Side-chain fit in a minibinder designed against ribosomal RNA small subunit methyltransferase G

The starting design is an 87-residue minibinder that lays its first and third helices against a largely helical face of ribosomal RNA small subunit methyltransferase G, from an unclassified member of the Acidobacteriota. All structures and binding outcomes here are computed, and none has been measured.

Target sequence: MDLHFAFSSRNAPQSTGRGACGVVSHGEILESELQKFQLDLPDSQKLLLARYCDELVHWNQKINLTGLTGANMVRRLVVEPVWVGLRLKPSGVLMDIGSGNGSPAIPLHIVSHLDKTHLIEARTKRAAFLRHLAADLKLSELAVHHARFQEMAPTLGSPDWITLQGVALSPELVDSIRQISSKTTTVVWITADARAPMDPVEVLDMPITRTQVFLFQLDHS

Starting binder sequence: DDEEEREALELQEEAMEIFFDDDDSSEEAIRELRSIIRRLKRRLRRLRRRGSSKNLIKAIEYLIEHAEELLDQAERSADSDDDDADD

Here is the predicted structure of the unmutated complex.
């Protein structure tokens, strides 16, 4: 275990009991997962990320946002995106395709210095969840578009970053991305079980899991 | 203030529960969503008269816009094209 963990815990370890139920909070699970990835975040960001997990679990009872639960949910939907954010340090404009439950874009927005984040989600219930989440967490400079990517993205200008997670990188989607990309646009594809459909400019391997992050520049490479 | 924003968010959460509830008829859901929107708009008018902060006003306006979008989707589904059905 790498001891470079500057995170100061104000709470007891994750084994601390809670009320009569003994339920472990998402804040405690998040702190444990961040420690495993050797990540350090300000308390304000950790608070927002824990609330994001709370909202995910709450609304997942009503609609199908994720099949993941517990520590695996926090790791895959929150901590892996945070690791990506801290490594890439994206700035400028980010556009997320098929945002679904908000991962990776919501964690990236929370831990990065983005000027604007666009979430593009075609499914009605997921878009409604994302709009509620933005209000509840008071996420400034984040816009939710209930639309198909191919229809909405051309109206938004060229982004600096395009993110995809859980979305197939089909030839039609690649063509759409190329049409809106500029020389500064980097495409970030987060996946565990796929081969890159084209040559990436970089591949990042997640430290603890089999997740890979493929970076593409479709306009100029 | 924070309390006013929390109360308005609770109304919006109620709107989302109505919209997500498969047990309600389309007519009942539409009626309930309209009621919530009227309650949010009444709250907004009261807060404006009190000179509440611009940030609070914008937050309530955002929630009203969101609730109106839910109503629009519910009305579209009532014409037998139920795009927001589960899976």

On the binder's first helix, Met16 and Phe20 rest against the target's Trp59 and Ala128, with Phe19 alongside on target Thr124. From the third helix, binder Tyr62, His66 and Glu69 gather around target Arg131. Each round mutates the best design so far, called the parent, and is judged against it.

The first round introduces F20I. Binder Phe20 lies among the target's Trp59, Lys62, Ile63, Lys125 and Ala128. With isoleucine there, the design is likely a far poorer binder than the parent, and no reliable bound arrangement emerges. Isoleucine is hydrophobic too, but it is shorter and branches near the backbone, so it probably cannot cover the surface that the flat ring spans.

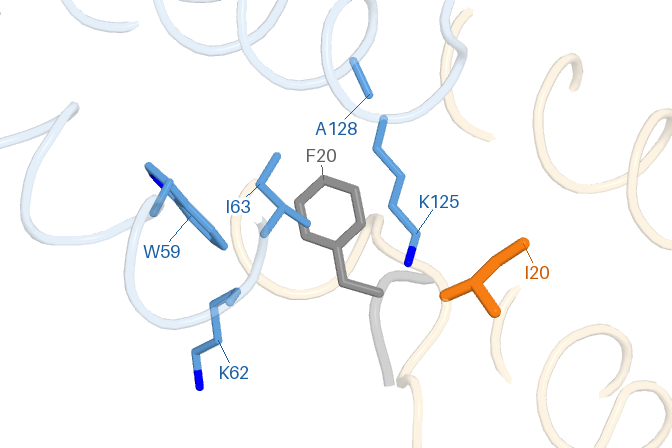
F20I overlaid on the parent's pose near target Trp59, Ile63 and Ala128, with the old side chain in gray, the new one in orange and target residues in blue. The close-ups each come from a single predicted structure, whose polar contacts are dashed; the discussion ignores those that don't recur across predictions.

H66N replaces a third-helix histidine that leans on target Ala128 and Arg131 and hydrogen-bonds to the Ala128 backbone. The binder bearing it is predicted to outperform the parent by a wide margin. Asn66 retains only the contact with Arg131, so the contacts do not explain the gain, though a smaller polar residue may sit more easily between the helices. H66N is carried forward.

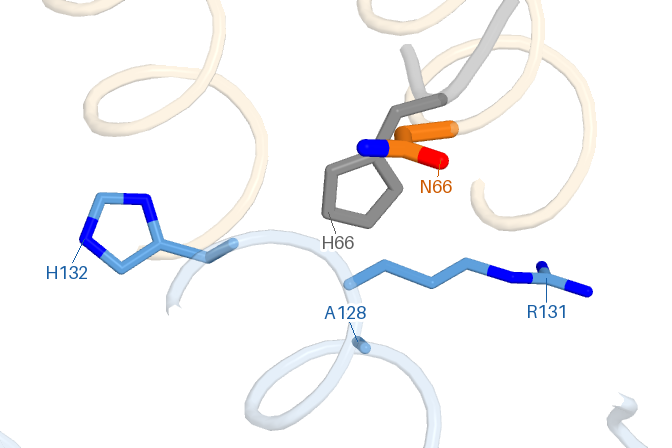
H66N beside target Ala128, Arg131 and His132.

F19T removes a first-helix ring that now rests on target Thr124 and Lys125. As long as it is included, the binder is expected to fall far short of the parent. Thr19 offers only a backbone hydrogen bond to Lys125, and the pose moves. The third helix gains contact with target Ala128, but binder Phe20 leaves that residue and binder Asp22 loses its salt bridge to Lys125. The ring probably helps seat this end of the first helix.

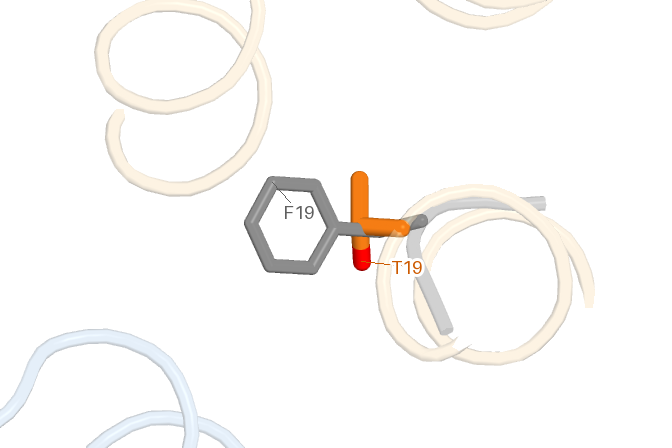
F19T, with the parent binder overlaid on the new pose.

Q12A shortens a first-helix glutamine that hydrogen-bonds to target His132. Predicted engagement of the target intensifies. Ala12 only grazes His132, and the binder settles differently: its Leu63 reaches target His132 and Ala135, its Leu9 leaves His132, and its Asp21 replaces Glu17 as the partner of target Lys62. Binder Glu13 also moves away from the like-charged target Asp136. The room freed by alanine seems worth more than the hydrogen bond, and Q12A joins the parent.

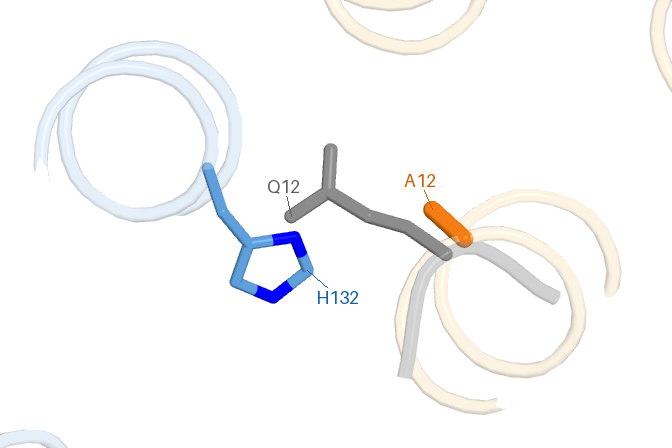
Q12A near target His132, with the parent binder overlaid on the new pose.

M16L alters the binder methionine lying across target Trp59, Ala128 and His132. Modelled affinity afterwards stands far below the parent's. Leu16 keeps Trp59 and His132 but misses Ala128. As the pose shifts, binder Phe20 also loses Ala128, Tyr62 loses target Arg131, and Asp21 parts from target Lys62. Methionine's slender, flexible chain probably reaches where branched leucine cannot.

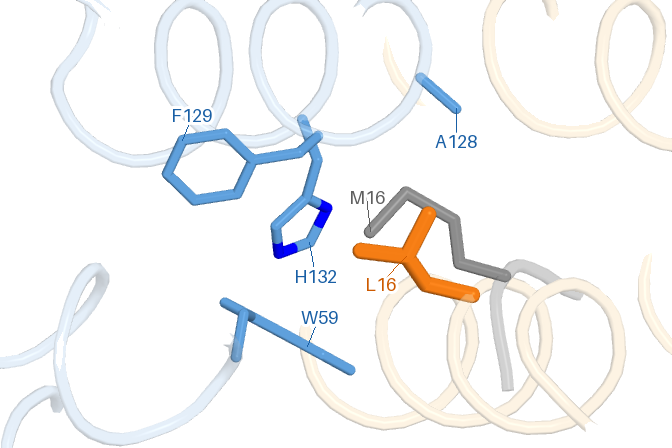
M16L among target Trp59, Ala128, Phe129 and His132.

The next round combines Y62I+D87Q. Binder Tyr62 lies against target Arg131, Ala134 and Ala135 and hydrogen-bonds to the Val144 backbone, while the terminal Asp87 has no lasting contact. The double mutant is likely a better binder than the parent. Ile62 keeps a compact contact with Arg131 and Ala135, and Gln87 stays off the target. Position 62 is the more plausible cause, although this round cannot separate the two. Both are carried forward.

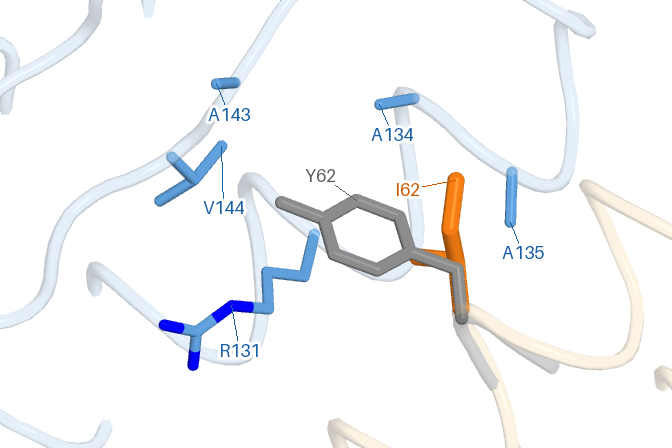
Y62I near target Arg131, Ala134, Ala135 and Val144.

E32R reverses a charge on the binder's second helix, where Glu32 has no stable partner on the target. The binder bearing it is predicted to perform like the parent. Arg32 finds no partner either, which probably explains the indifference, and the parent stays as it is.

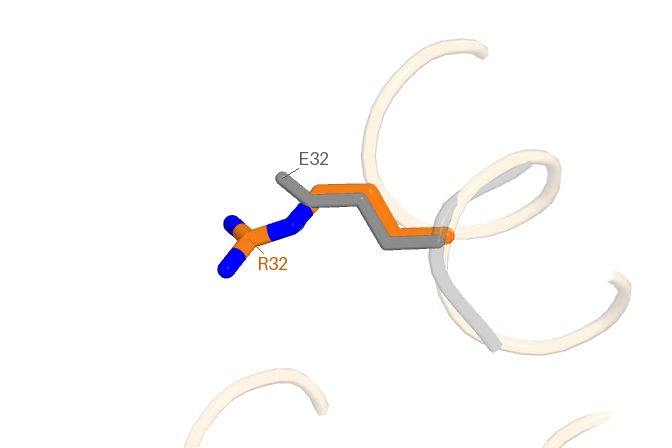
E32R on the binder's second helix.

Q87D restores the original residue at the binder's terminus, where Gln87 holds no steady contact. With it included, the binder is expected to track the parent closely. Asp87 is equally detached, which points to Y62I as the source of the earlier paired gain. The parent keeps Gln87.

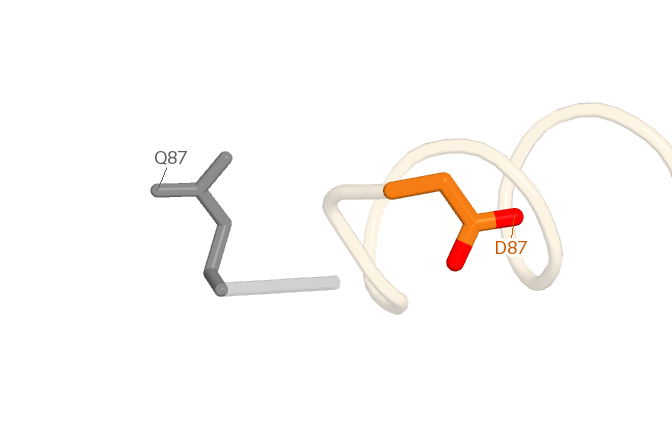
Q87D, with the parent binder overlaid on the new pose.

I62Y puts tyrosine back in place of the binder isoleucine that rests on target Arg131 and Ala135. Computed engagement wanes. The ring now touches only Ala135, and the result supports crediting Ile62. A compact aliphatic group appears to suit the alanine and the arginine's hydrocarbon stem better than a long aromatic one.

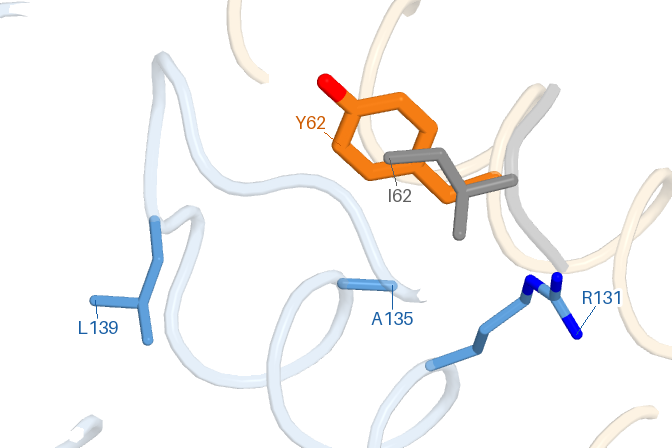
I62Y beside target Arg131, Ala135 and Leu139.

F19W enlarges the binder ring that lies on target Thr124 and Lys125. Predicted affinity stands below the parent's. Trp19 touches the same residues, but binder Asp21 loses its salt bridge to target Lys62, perhaps because the extra bulk nudges the helix. Taken with F19T, this suggests that the site suits a ring of phenylalanine's size.

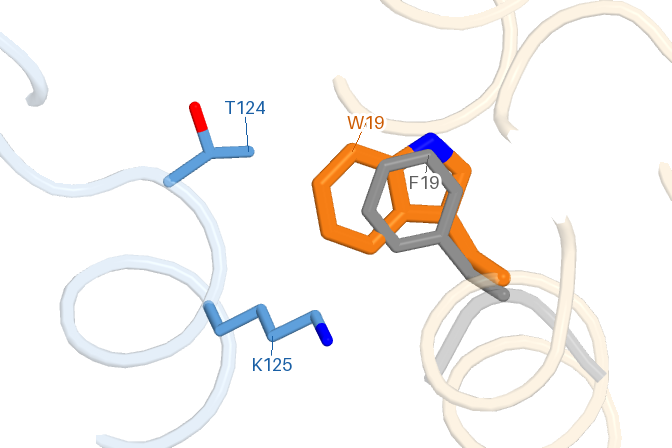
F19W against target Thr124 and Lys125.

R6H changes a residue near the start of the first helix, where Arg6 just brushes target Asn11. The variant is likely on par with the parent. His6 has no persistent contact, so the arginine evidently contributes little, and the mutation is not kept.

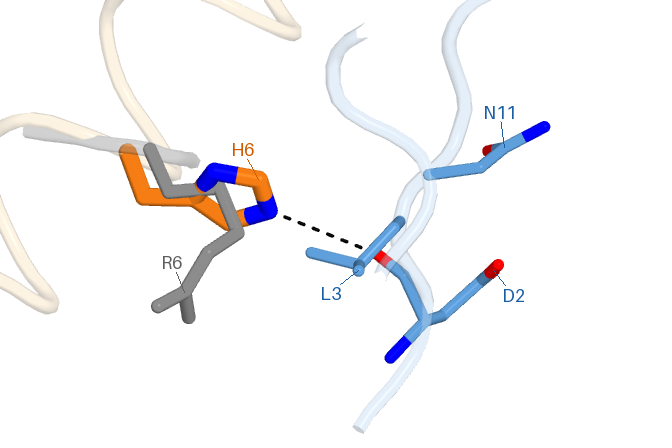
R6H near target Asp2, Leu3 and Asn11.

R6F exchanges the same arginine, with its faint touch on target Asn11, for a hydrophobic ring. This binder is predicted to perform much as the parent does. Phe6 does settle against the target's Ala12, but so small a peripheral contact apparently adds little, and Arg6 remains.

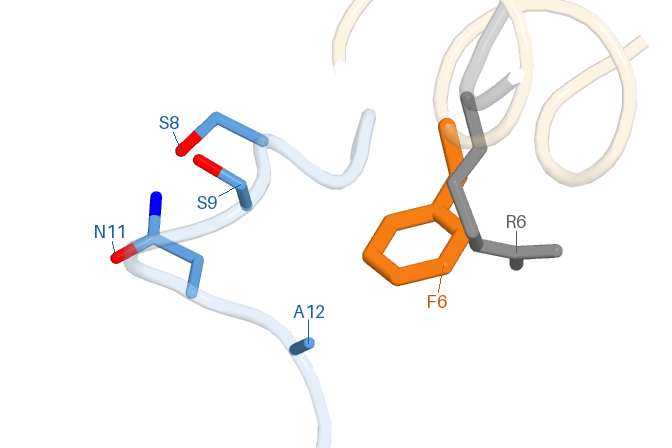
R6F near target Ser8, Ser9, Asn11 and Ala12.

R6M puts a flexible, uncharged chain in place of that arginine beside target Asn11. The design is expected to keep pace with the parent. Met6 forms no lasting contact and is not adopted. Position 6 seems to lie too far out for its chemistry to matter much.

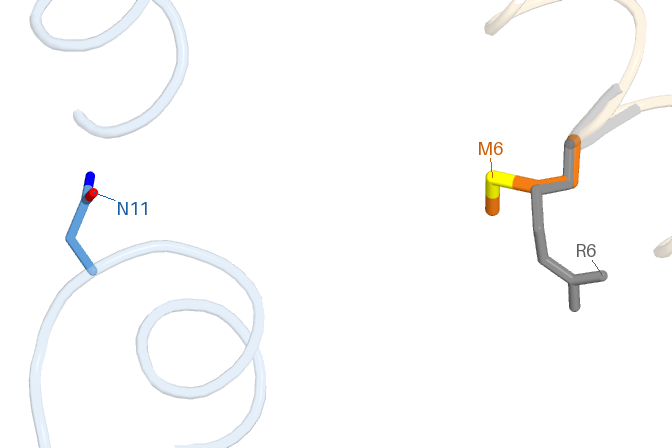
R6M near target Asn11.

E13R reverses the charge of binder Glu13, which lies on target Trp59 and His132, close to the like-charged Glu55. Modelled engagement persists essentially unchanged. Arg13 forms salt bridges with target Glu55 and Asp136 and keeps Trp59, but gives up His132. That loss, or the cost of stripping water from the charges, may offset the new pairings. Glu13 stays.

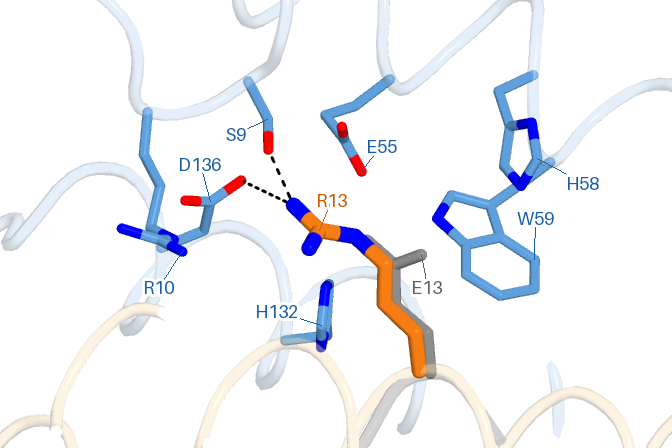
E13R among target Glu55, Trp59, His132 and Asp136.

M16F+E69Y places aromatic rings on both contacting helices. Binder Met16 spans target Trp59, Ala128 and His132, while Glu69 forms a salt bridge with target Arg131 and a hydrogen bond with His146. Predicted affinity stands far below the parent's, and the complex cannot be placed with confidence. Phenylalanine may crowd the methionine's site, and tyrosine cannot supply the salt bridge, but neither mutation can be blamed individually.

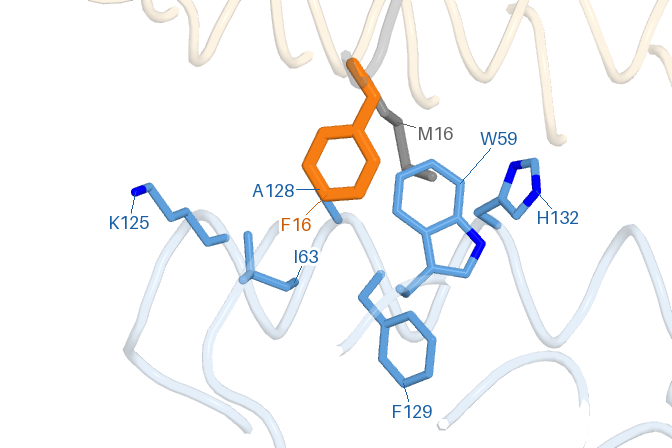
M16F among target Trp59, Ile63, Ala128 and His132.

E13W substitutes a large ring for the binder glutamate that sits on target Trp59 and His132 near Glu55. The result is likely a far poorer binder than the parent. Trp13 touches target Arg10, Asn11, Glu55, His58, Trp59 and His132, and hydrogen-bonds to the last. Binder Glu17 gains a hydrogen bond to target His58 and Phe20 reaches target Lys62, while Asp21 loses its salt bridge there. Since glutamate and arginine are both tolerated, rigid bulk in these largely polar surroundings may be the problem.

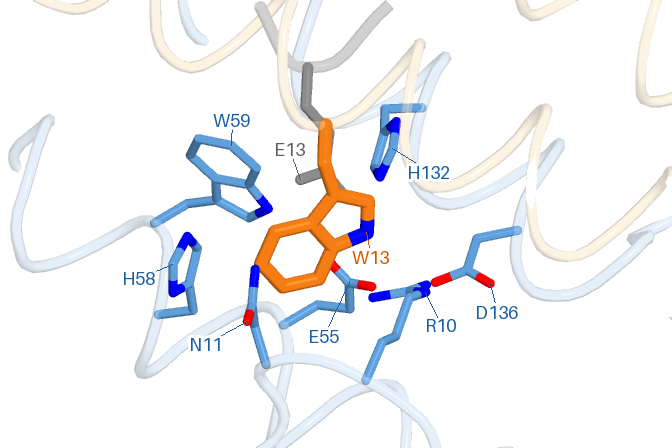
E13W among target Arg10, Glu55, His58, Trp59 and His132.

A12Q returns glutamine to the binder position where alanine lightly touches target His132. The binder bearing it is predicted to underperform the parent severely. Gln12 itself only skims His132, and the pose shifts. Binder Glu13 again approaches target Asp136, Glu17 takes target Lys62 back from Asp21, and Phe20 gains contact with that lysine. Binder Phe19 and Ile62 lose target Lys125 and Arg131, respectively. This reinforces the inference that a small residue here permits better seating.

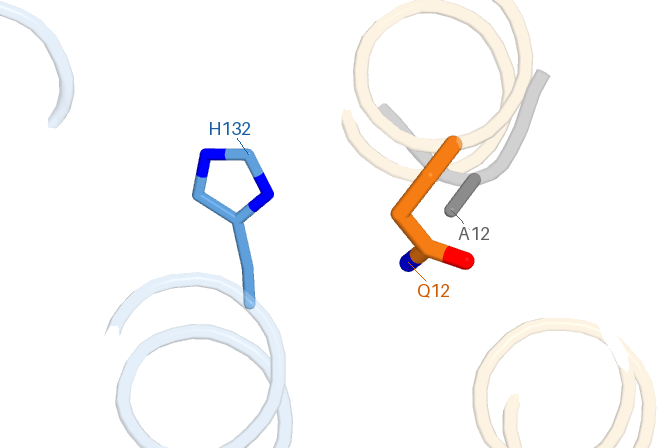
A12Q beside target His132.

The best design overall carries Q12A+Y62I+H66N+D87Q. It is predicted to bind far better than the starting design, with a confidently modelled interface in which binder Asn66 hydrogen-bonds to the backbone of target Ala128.

Final binder sequence: DDEEEREALELAEEAMEIFFDDDDSSEEAIRELRSIIRRLKRRLRRLRRRGSSKNLIKAIEILIENAEELLDQAERSADSDDDDADQ

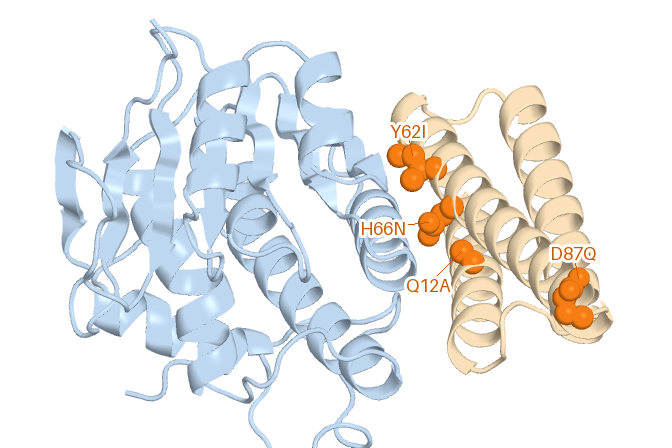
The final complex, with the target in pale blue, the binder in pale orange and the side chains that differ from the start as orange spheres.

For this target, the predictions favor a closely fitted hydrophobic core on the binder's first helix: flexible Met16 across target Trp59, Ala128 and His132, Phe20 beside it, and Phe19 on target Thr124 and Lys125. They also favor modest side chains along the target helix running from Ala128 to Ala135, namely alanine at binder position 12, isoleucine at 62 and asparagine at 66. Salt bridges from binder Asp21 to target Lys62 and from binder Glu69 to target Arg131 accompany the best pose, though neither is tested alone. Binder position 13 accepts a flexible residue of either charge, and positions 6, 32 and 87 tolerate the substitutions tried. The predictions disfavor branched replacements at 16, 19 and 20, tryptophan at 13 or 19, and a return to larger residues at 12, 62 or 66, even where these offer extra contacts.